The starting design is an antibody Fv that sits across several strands and neighbouring loops of a DUF6993 domain-containing protein from Microbacteriaceae. All structures and binding outcomes here are computational estimates, and none has been measured.

Target sequence: MVANGTAEQEKPFFDQVNGKLFASNGSANGRDIIDNLVASGFVKADMQVTPDKTSIGGNADSILFSVKIGDSCLLGQHGGAGYESSVQKALANGTCLIGKTRPIDW

Starting design: VH: EVQLVESGGGLVQPGGSLRLSCAASGFFSNHVAIHWVRQAPGKGLEWVARINVVLNIERYADSVKGRFTISADTSKNTAYLQMNSLRAEDTAVYYCSRMDYGGKGKTSVWGQGTLVTVSS VL: DIQMTQSPSSLSASVGDRVTITCRASQDIGNRLAWYQQKPGKAPKLLIYSASNLQSGVPSRFSGSRSGTDFTLTISSLQPEDFATYYCQQYGTFELTFGQGTKVEIK

Predicted structure:
Amino acid sequence: MVANGTAEQEKPFFDQVNGKLFASNGSANGRDIIDNLVASGFVKADMQVTPDKTSIGGNADSILFSVKIGDSCLLGQHGGAGYESSVQKALANGTCLIGKTRPIDW
Amino acid sequence: EVQLVESGGGLVQPGGSLRLSCAASGFFSNHVAIHWVRQAPGKGLEWVARINVVLNIERYADSVKGRFTISADTSKNTAYLQMNSLRAEDTAVYYCSRMDYGGKGKTSVWGQGTLVTVSS
Amino acid sequence: DIQMTQSPSSLSASVGDRVTITCRASQDIGNRLAWYQQKPGKAPKLLIYSASNLQSGVPSRFSGSRSGTDFTLTISSLQPEDFATYYCQQYGTFELTFGQGTKVEIK
Repeated sequence: MVANGTAEQEKPFFDQVNGKLFASNGSANGRDIIDNLVASGFVKADMQVTPDKTSIGGNADSILFSVKIGDSCLLGQHGGAGYESSVQKALANGTCLIGKTRPIDW
Repeated sequence: EVQLVESGGGLVQPGGSLRLSCAASGFFSNHVAIHWVRQAPGKGLEWVARINVVLNIERYADSVKGRFTISADTSKNTAYLQMNSLRAEDTAVYYCSRMDYGGKGKTSVWGQGTLVTVSS
Repeated sequence: DIQMTQSPSSLSASVGDRVTITCRASQDIGNRLAWYQQKPGKAPKLLIYSASNLQSGVPSRFSGSRSGTDFTLTISSLQPEDFATYYCQQYGTFELTFGQGTKVEIK
């Protein structure tokens, strides 16, 4: 991990951390993803994650998650087709994810 | 319920360009990837391109890499396929599709298709 | 790149027959395989996802199964409305692949 690194500098480590989780637990839920990132040194207060379940109660097709670093966001998505990530500028409102997120309250 | 409508097909000369649109009647969600799939007359289905609309990650079939560009405008709930350097073998009906094979409920949405003809 | 080998390319059958169509993936894709039906001039219609899950509104005579990298679509009792071309499609990667298609004709 690069201490105080930019989102671009942190992306290889972010991908390594997530890749290890999904290789060992292909069904990792949002809590598993956030807890793994925290254990790896990312700041929990800067994170967002989408719900595990859709509004009708079925399992979500994938989970999106993010870590804000400065004015940029490390974005990840994991689901049945696998894992992808990117670095994007933060949204105008200062957050990383469009749409519904769940509270990270644990 | 999301509905998809393609537009922008037509007749174009080889080497020309065309831009297809895929308008969604519903809201794009953070969980949606949009695909383009084409079908040449009398032939099977061929996947062309995919965009992850949140991550802004694009994937392309080898047959179109370097010539086609997929994009999305989430504020307009619309995806696009910019087709450059068109060839006769690009002649096909082009479908856009949301393929969502997780969970319960609707797992696949397809448009009606738009015809692209590349001919001298 | 994952190749999907679909067979047969066409078949003829009578109303009431049991019809079996197969796809083989060139590598492990788990259960991430879909079956589509397409009638002339129409967009493809999803029948089966996750190898064996029947899409809502699809008749129960359609079923899917998996054995390793071999996948099968079965129509237990062919009906006149089942005249169509059928495609398998893998989604085990982000770069999708279709089988070549199977045209089902009724005699």

Numbering runs sequentially along each chain. Heavy CDR-H2 covers the strands: heavy V54 and L55 rest on target L64 and L75, respectively, while heavy R50 and R59 form salt bridges with target E84. Heavy N30 and H31 lie on the patch formed by target T50, L64 and I98, and light F94 lies along target A81 to E84.

## Step 1: heavy L55Y + light G92E

Heavy L55Y + light G92E is predicted to be very harmful. Heavy L55 fits against target L75 and E84, its backbone hydrogen-bonded to target S86 and Q88, while light G92 just grazes target A81. The variant cannot be placed reliably, so there are no new contacts to read. Either larger side chain might crowd the interface.

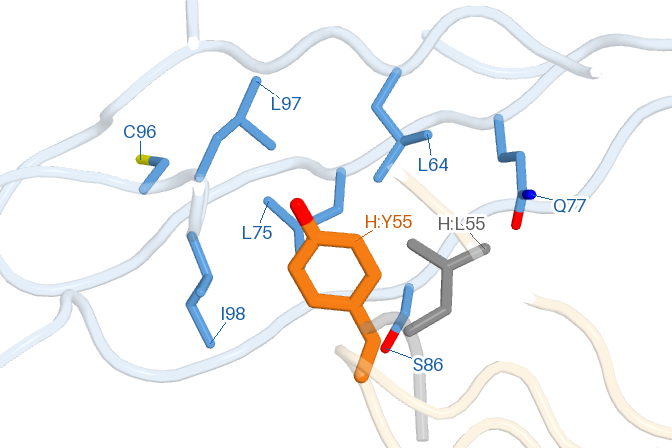
Heavy L55Y near target L64, L75, Q77 and S86, with the old side chain gray, the new one orange and target residues blue. The close-ups each come from a single predicted structure, whose polar contacts are dashed; some don't hold up in repeat predictions, and the text doesn't count them.

## Step 2: heavy K104Y

Heavy K104Y is predicted to be helpful and is carried forward. The lysine only brushes target I56, whereas the tyrosine packs against it, and a ring plausibly suits that hydrophobic residue better. Heavy N30 also gains contact with target T50 and G99, and heavy D100 no longer sits close to the like charge of target D61. Light R32 gives up its hydrogen bond to the target G80 backbone.

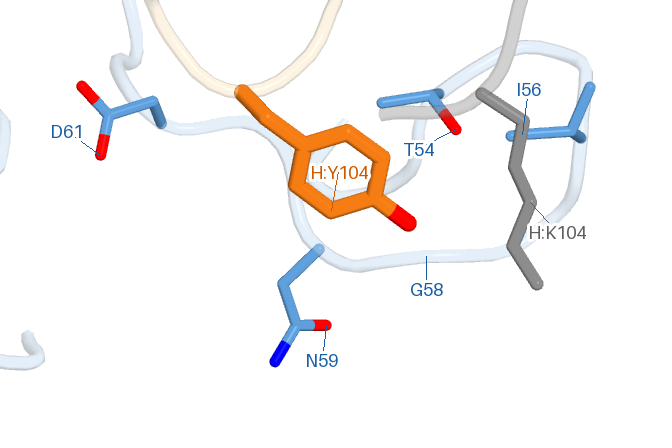
Heavy K104Y near target T54, I56 and D61, with the old binder overlaid on the new pose.

## Step 3: heavy R50N + heavy L55F

The prediction for heavy R50N + heavy L55F is harmful. The short, neutral asparagine loses the arginine's salt bridge to target E84. The phenylalanine keeps the backbone hydrogen bonds and extends the packing to target L64, G76 and Q77. The lost charge pair may outweigh that broader packing, though the mutations are not separated.

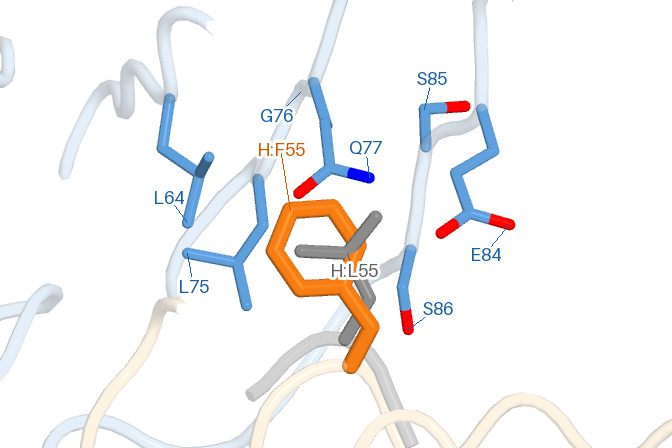
Heavy L55F among target L64, L75, Q77 and E84.

## Step 4: light G92L

On its own, light G92L is predicted to be very harmful. The glycine makes only glancing contact with target G80 and A81, yet with leucine there the model finds no dependable pose. Perhaps a side chain has no room beside this target loop, or CDR-L3 needs a backbone shape that glycine allows. Either would also fit step 1.

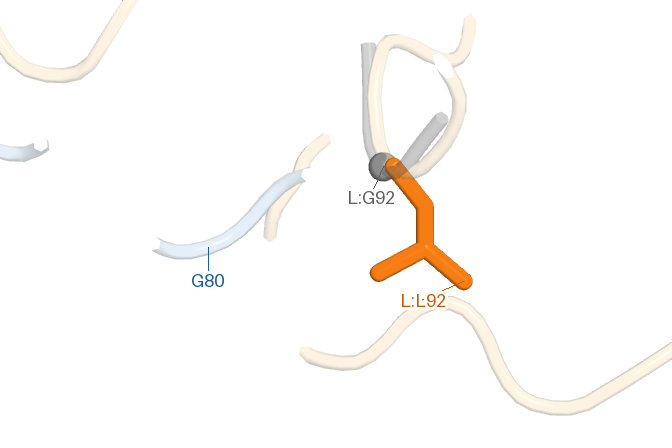
Light G92L beside target G80, with the variant overlaid on the earlier design's pose.

## Step 5: heavy G103R

Heavy G103R is predicted to be strongly harmful. The glycine skims target T54; the arginine reaches toward target N59, D61 and G80 without engaging them firmly. The pose shifts, and despite some new contacts elsewhere, heavy N30 loses its packing on target T50 and I98 and its hydrogen bond to target G99. That disturbance may be the real cost.

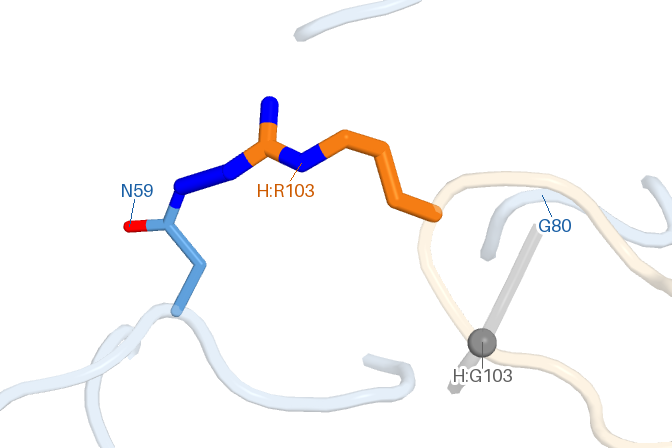
Heavy G103R near target N59 and G80, with the old binder overlaid on the new pose.

## Step 6: heavy N52L

Heavy N52L is predicted to be harmless but brings no clear gain, so it is not kept. A hydrogen bond to target Q77 gives way to packing on the same residue. Nearby, heavy L55 picks up target L64 as heavy V54 lets go of it. These trades appear to balance.

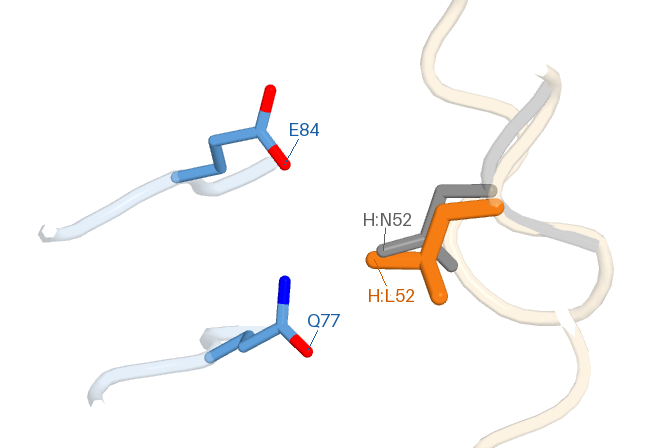
Heavy N52L beside target Q77 and E84.

## Step 7: heavy S29W + heavy G103Y

Together, heavy S29W + heavy G103Y are predicted to be harmful. The tryptophan only grazes target I98, as the serine does, while the tyrosine makes fuller contact with target T54. Heavy N30, however, loses target T50 and its hydrogen bonds to the backbone of target G99 and K100. Either ring could be responsible.

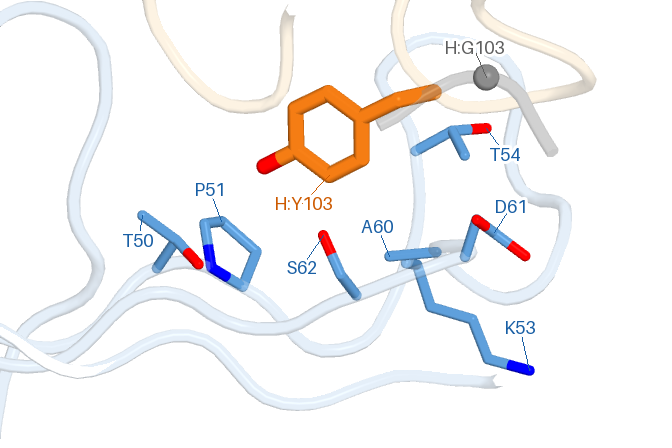
Heavy G103Y near target T50, P51, T54 and D61.

## Step 8: heavy R50E + light T93S

Heavy R50E + light T93S comes out as harmful in the prediction. Light position 93 stays at the fringe of target A81 with either side chain. The charge reversal is the likelier cause: as in step 3, the salt bridge to target E84 disappears and the new residue finds no stable partner.

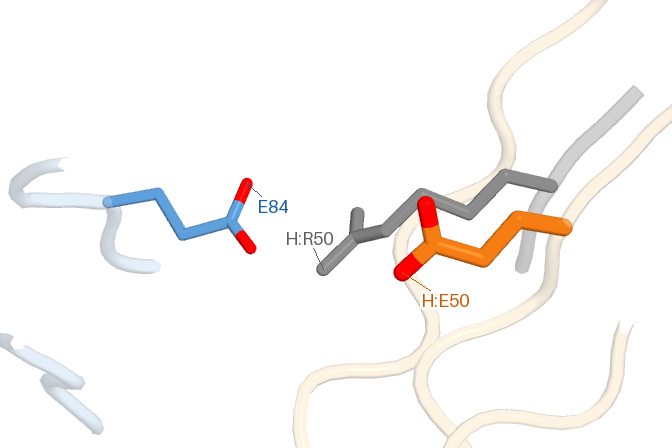
Heavy R50E and target E84.

## Step 9: heavy N30I + light F94K

The pair heavy N30I + light F94K is predicted to be very harmful. Heavy N30 hydrogen-bonds to the backbone of target I98, G99 and K100, which an isoleucine side chain cannot do. Light F94 covers target A81 to E84 with a flat ring that lysine lacks. No trustworthy pose emerges, and either loss could explain that.

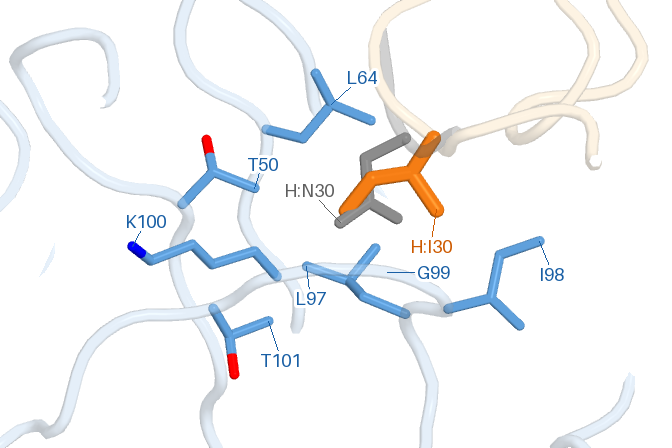
Heavy N30I near target T50, I98, G99 and K100.

## Step 10: heavy L55W + light R32Y

A strongly harmful effect is predicted for heavy L55W + light R32Y. Tryptophan brings much more bulk to the place where leucine meets target L75, E84 and S85. Tyrosine removes the charge that light R32 uses to pair with target D61 in the best design so far. The variant's placement is too uncertain to show which matters.

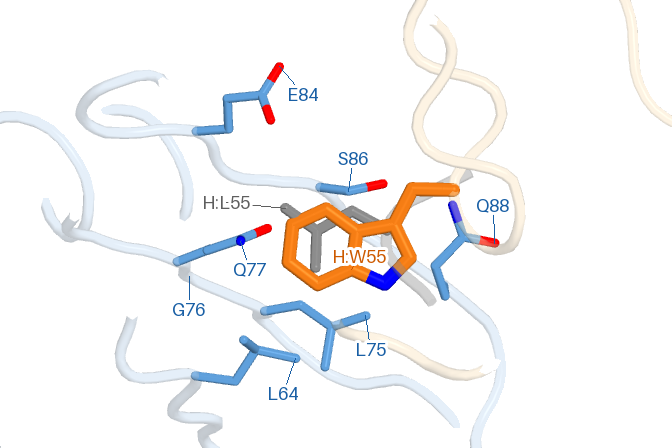
Heavy L55W among target L64, L75, E84 and S86.

## Step 11: heavy S29Y

Heavy S29Y alone is predicted to be harmful. Like the serine, the ring hardly meets target I98. Meanwhile heavy N30 loses its hydrogen bond to target G99, and heavy Y101 loses its backbone pairing with target D61 and S62. Taken with step 7, this suggests that bulk here unsettles other contacts and earns nothing in return.

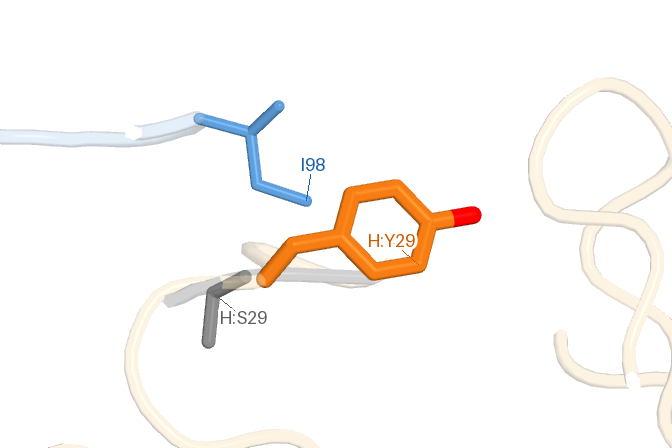
Heavy S29Y beside target I98.

## Step 12: heavy V54Y + heavy I57H

Heavy V54Y + heavy I57H is predicted to be harmful. The tyrosine trades the valine's packing on target L64 and I98 for target L75 and L91, and hydrogen-bonds to the target C96 backbone. The histidine keeps the isoleucine's contact with target E84 and S85 and adds hydrogen bonds to them. Heavy N30 comes away from target T50 and G99, which may cost more than these additions provide.

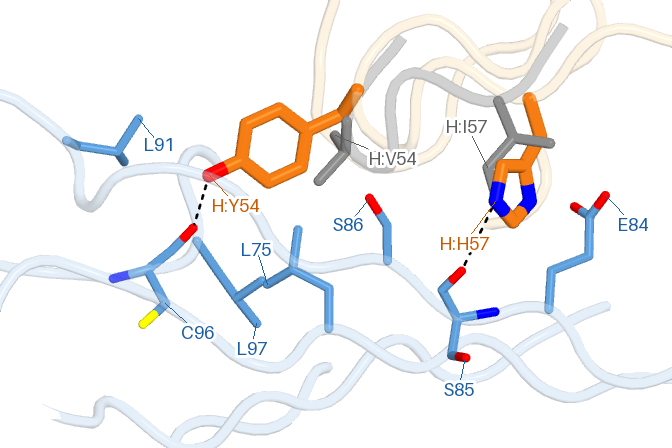
Heavy V54Y + heavy I57H near target L75, E84, S85, L91 and C96.

## Step 13: heavy Y101N + light R32Y

Heavy Y101N + light R32Y is predicted to be helpful, and both mutations join the best design so far. Heavy Y101 pairs through its backbone with target D61 and S62; in a shifted pose, the asparagine packs against and hydrogen-bonds to target D61, while its backbone bonds to target Q77. Light Y32 stays on target G80 but lacks the salt bridge to target D61.

Heavy H31 and Y104 gain contacts as heavy N30 loses some, so such losses can evidently be offset. Neither mutation can take sole credit, but the tolerance of light Y32 here points toward heavy L55W as the problem in step 10.

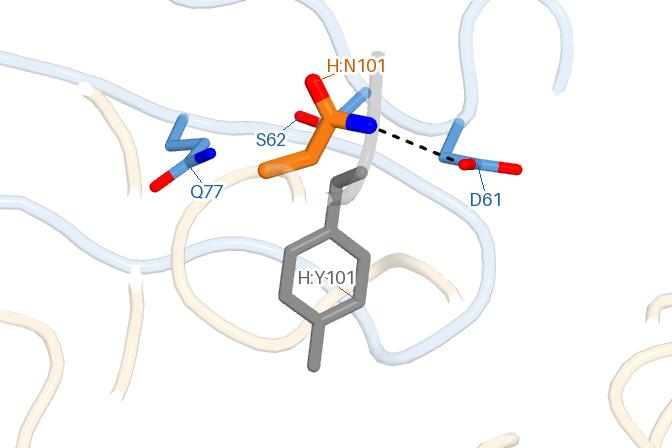
Heavy Y101N with target D61, S62 and Q77.

## Step 14: heavy F28N + heavy G103E

The combination heavy F28N + heavy G103E is predicted to be helpful, and both are kept. Neither old residue has a consistent target contact. The asparagine only brushes target I98 and G99, but the glutamate pairs backbone to backbone with target S55 and lies against target K100. The pose shifts again, and heavy N30 recovers target T50 and its hydrogen bonds to target I98 and G99.

An acid may suit the neighbourhood of target K100 better than the arginine or tyrosine tried earlier, although both the background and the accompanying mutation differ.

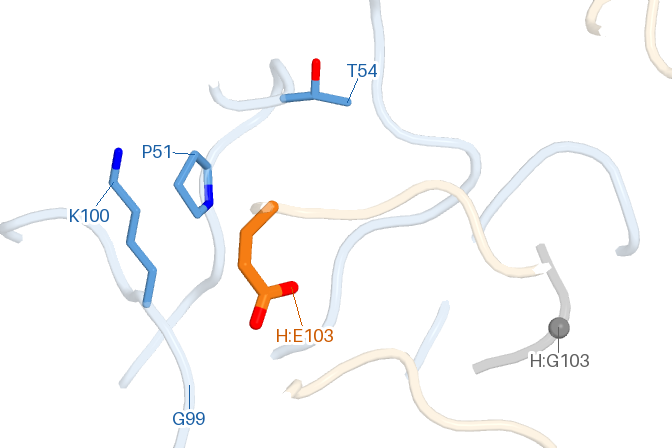
Heavy G103E near target P51, T54, G99 and K100, with the old binder overlaid on the new pose.

## Step 15: heavy E58P + heavy G102V

Heavy E58P + heavy G102V is predicted to be essentially neutral and is not carried forward. Heavy position 58 has no lasting target contact in either form. Where the glycine skims target T54 and A60, the valine pairs with the target D61 backbone and rests on target S62. Heavy N101 loses contacts with target D61, and heavy E103 its bond to target S55, so gains and losses seem to cancel.

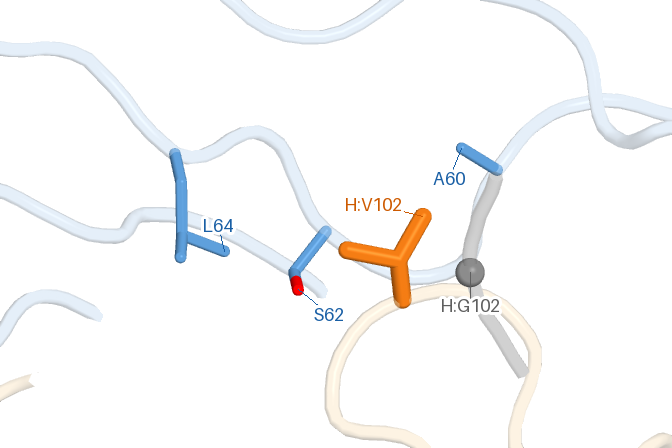
Heavy G102V near target A60, S62 and L64.

## Step 16: heavy H31L + heavy V54I

For heavy H31L + heavy V54I, the predicted effect is very harmful. The histidine sits against target T50 and L64 and hydrogen-bonds to the target S62 backbone; the leucine keeps none of this. Heavy N30 also loses contacts with target T50, I98 and G99. The isoleucine retains target L64 and adds target I98, which does not rescue the design.

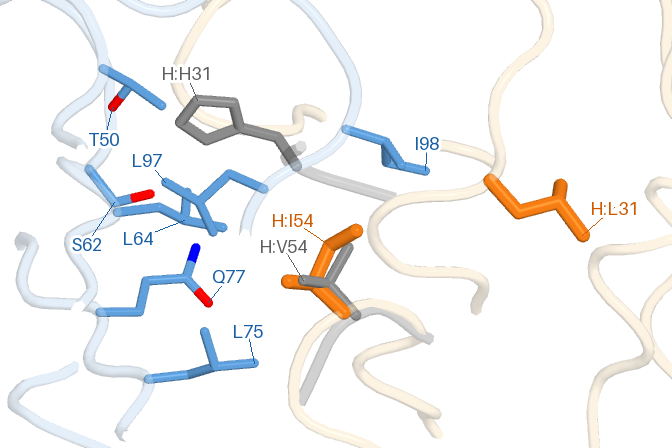
Heavy H31L + heavy V54I near target T50, S62, L64 and I98.

## Step 17: heavy H31L

By itself, heavy H31L is predicted to be harmful, though less so than the pair. The leucine exchanges the histidine's contacts for a faint touch on target I98, and heavy N30 suffers the same losses. The histidine therefore seems to help seat CDR-H1. Heavy V54I apparently adds harm alongside this leucine, for reasons the contacts do not reveal.

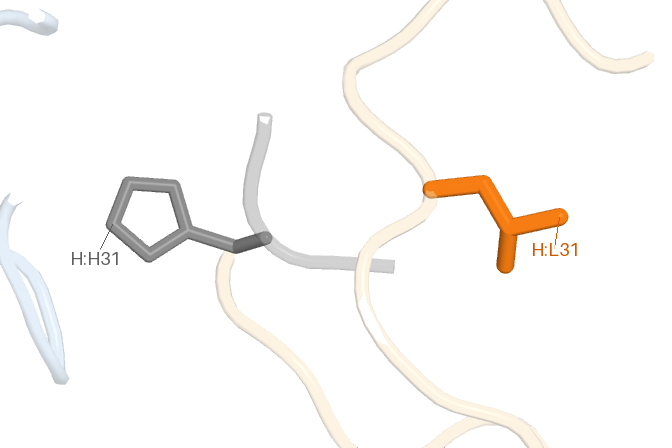
Heavy H31L with the old binder overlaid on the new pose and no target residue near enough to draw.

## The final design and what the target wants

The best design overall comes from step 14 and carries heavy F28N + Y101N + G103E + K104Y with light R32Y. It is predicted to be far better than the start, with a confidently modelled interface.

Final design: VH: EVQLVESGGGLVQPGGSLRLSCAASGFNSNHVAIHWVRQAPGKGLEWVARINVVLNIERYADSVKGRFTISADTSKNTAYLQMNSLRAEDTAVYYCSRMDNGEYGKTSVWGQGTLVTVSS VL: DIQMTQSPSSLSASVGDRVTITCRASQDIGNYLAWYQQKPGKAPKLLIYSASNLQSGVPSRFSGSRSGTDFTLTISSLQPEDFATYYCQQYGTFELTFGQGTKVEIK

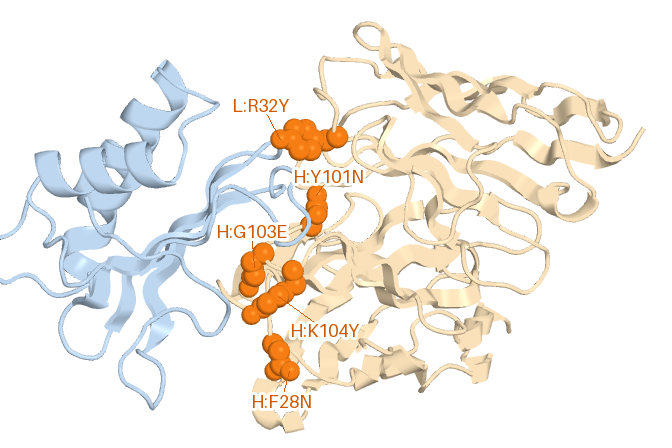
The whole final complex, with the target pale blue, the binder pale orange and side chains that differ from the start as orange spheres.

The predictions favor polar residues in CDR-H1 that can both pack and hydrogen-bond to exposed target backbone: heavy N30 at target I98 to K100, and heavy H31 at target T50, S62 and L64. Over the strands, they favor modest aliphatic side chains at heavy 54 and 55 against target L64 and L75, with target E84 held by arginines at heavy 50 and 59 and flanked by heavy I57. Heavy 52 can meet target Q77 with either asparagine or leucine. The target stretch from G80 to E84 is covered by the rings of light Y32 and F94, with glycine preferred at light 92.

Every predicted gain involves CDR-H3, although only heavy K104Y is tested alone. The favored loop has a small amide at heavy 101 on target D61, and an acid at heavy 103 and a tyrosine at heavy 104 against target K100. That tyrosine first packs on target I56, so its partner depends on the pose.

The predictions argue against aromatic bulk at heavy 29, leucine at heavy 31 or light 92, and arginine at heavy 103. On the weaker evidence of paired mutations, they also disfavor rings at heavy 54 and 55 and replacing heavy N30, heavy R50 or light F94. Extra local contacts often fail to help when heavy N30 loses its hold on the target backbone.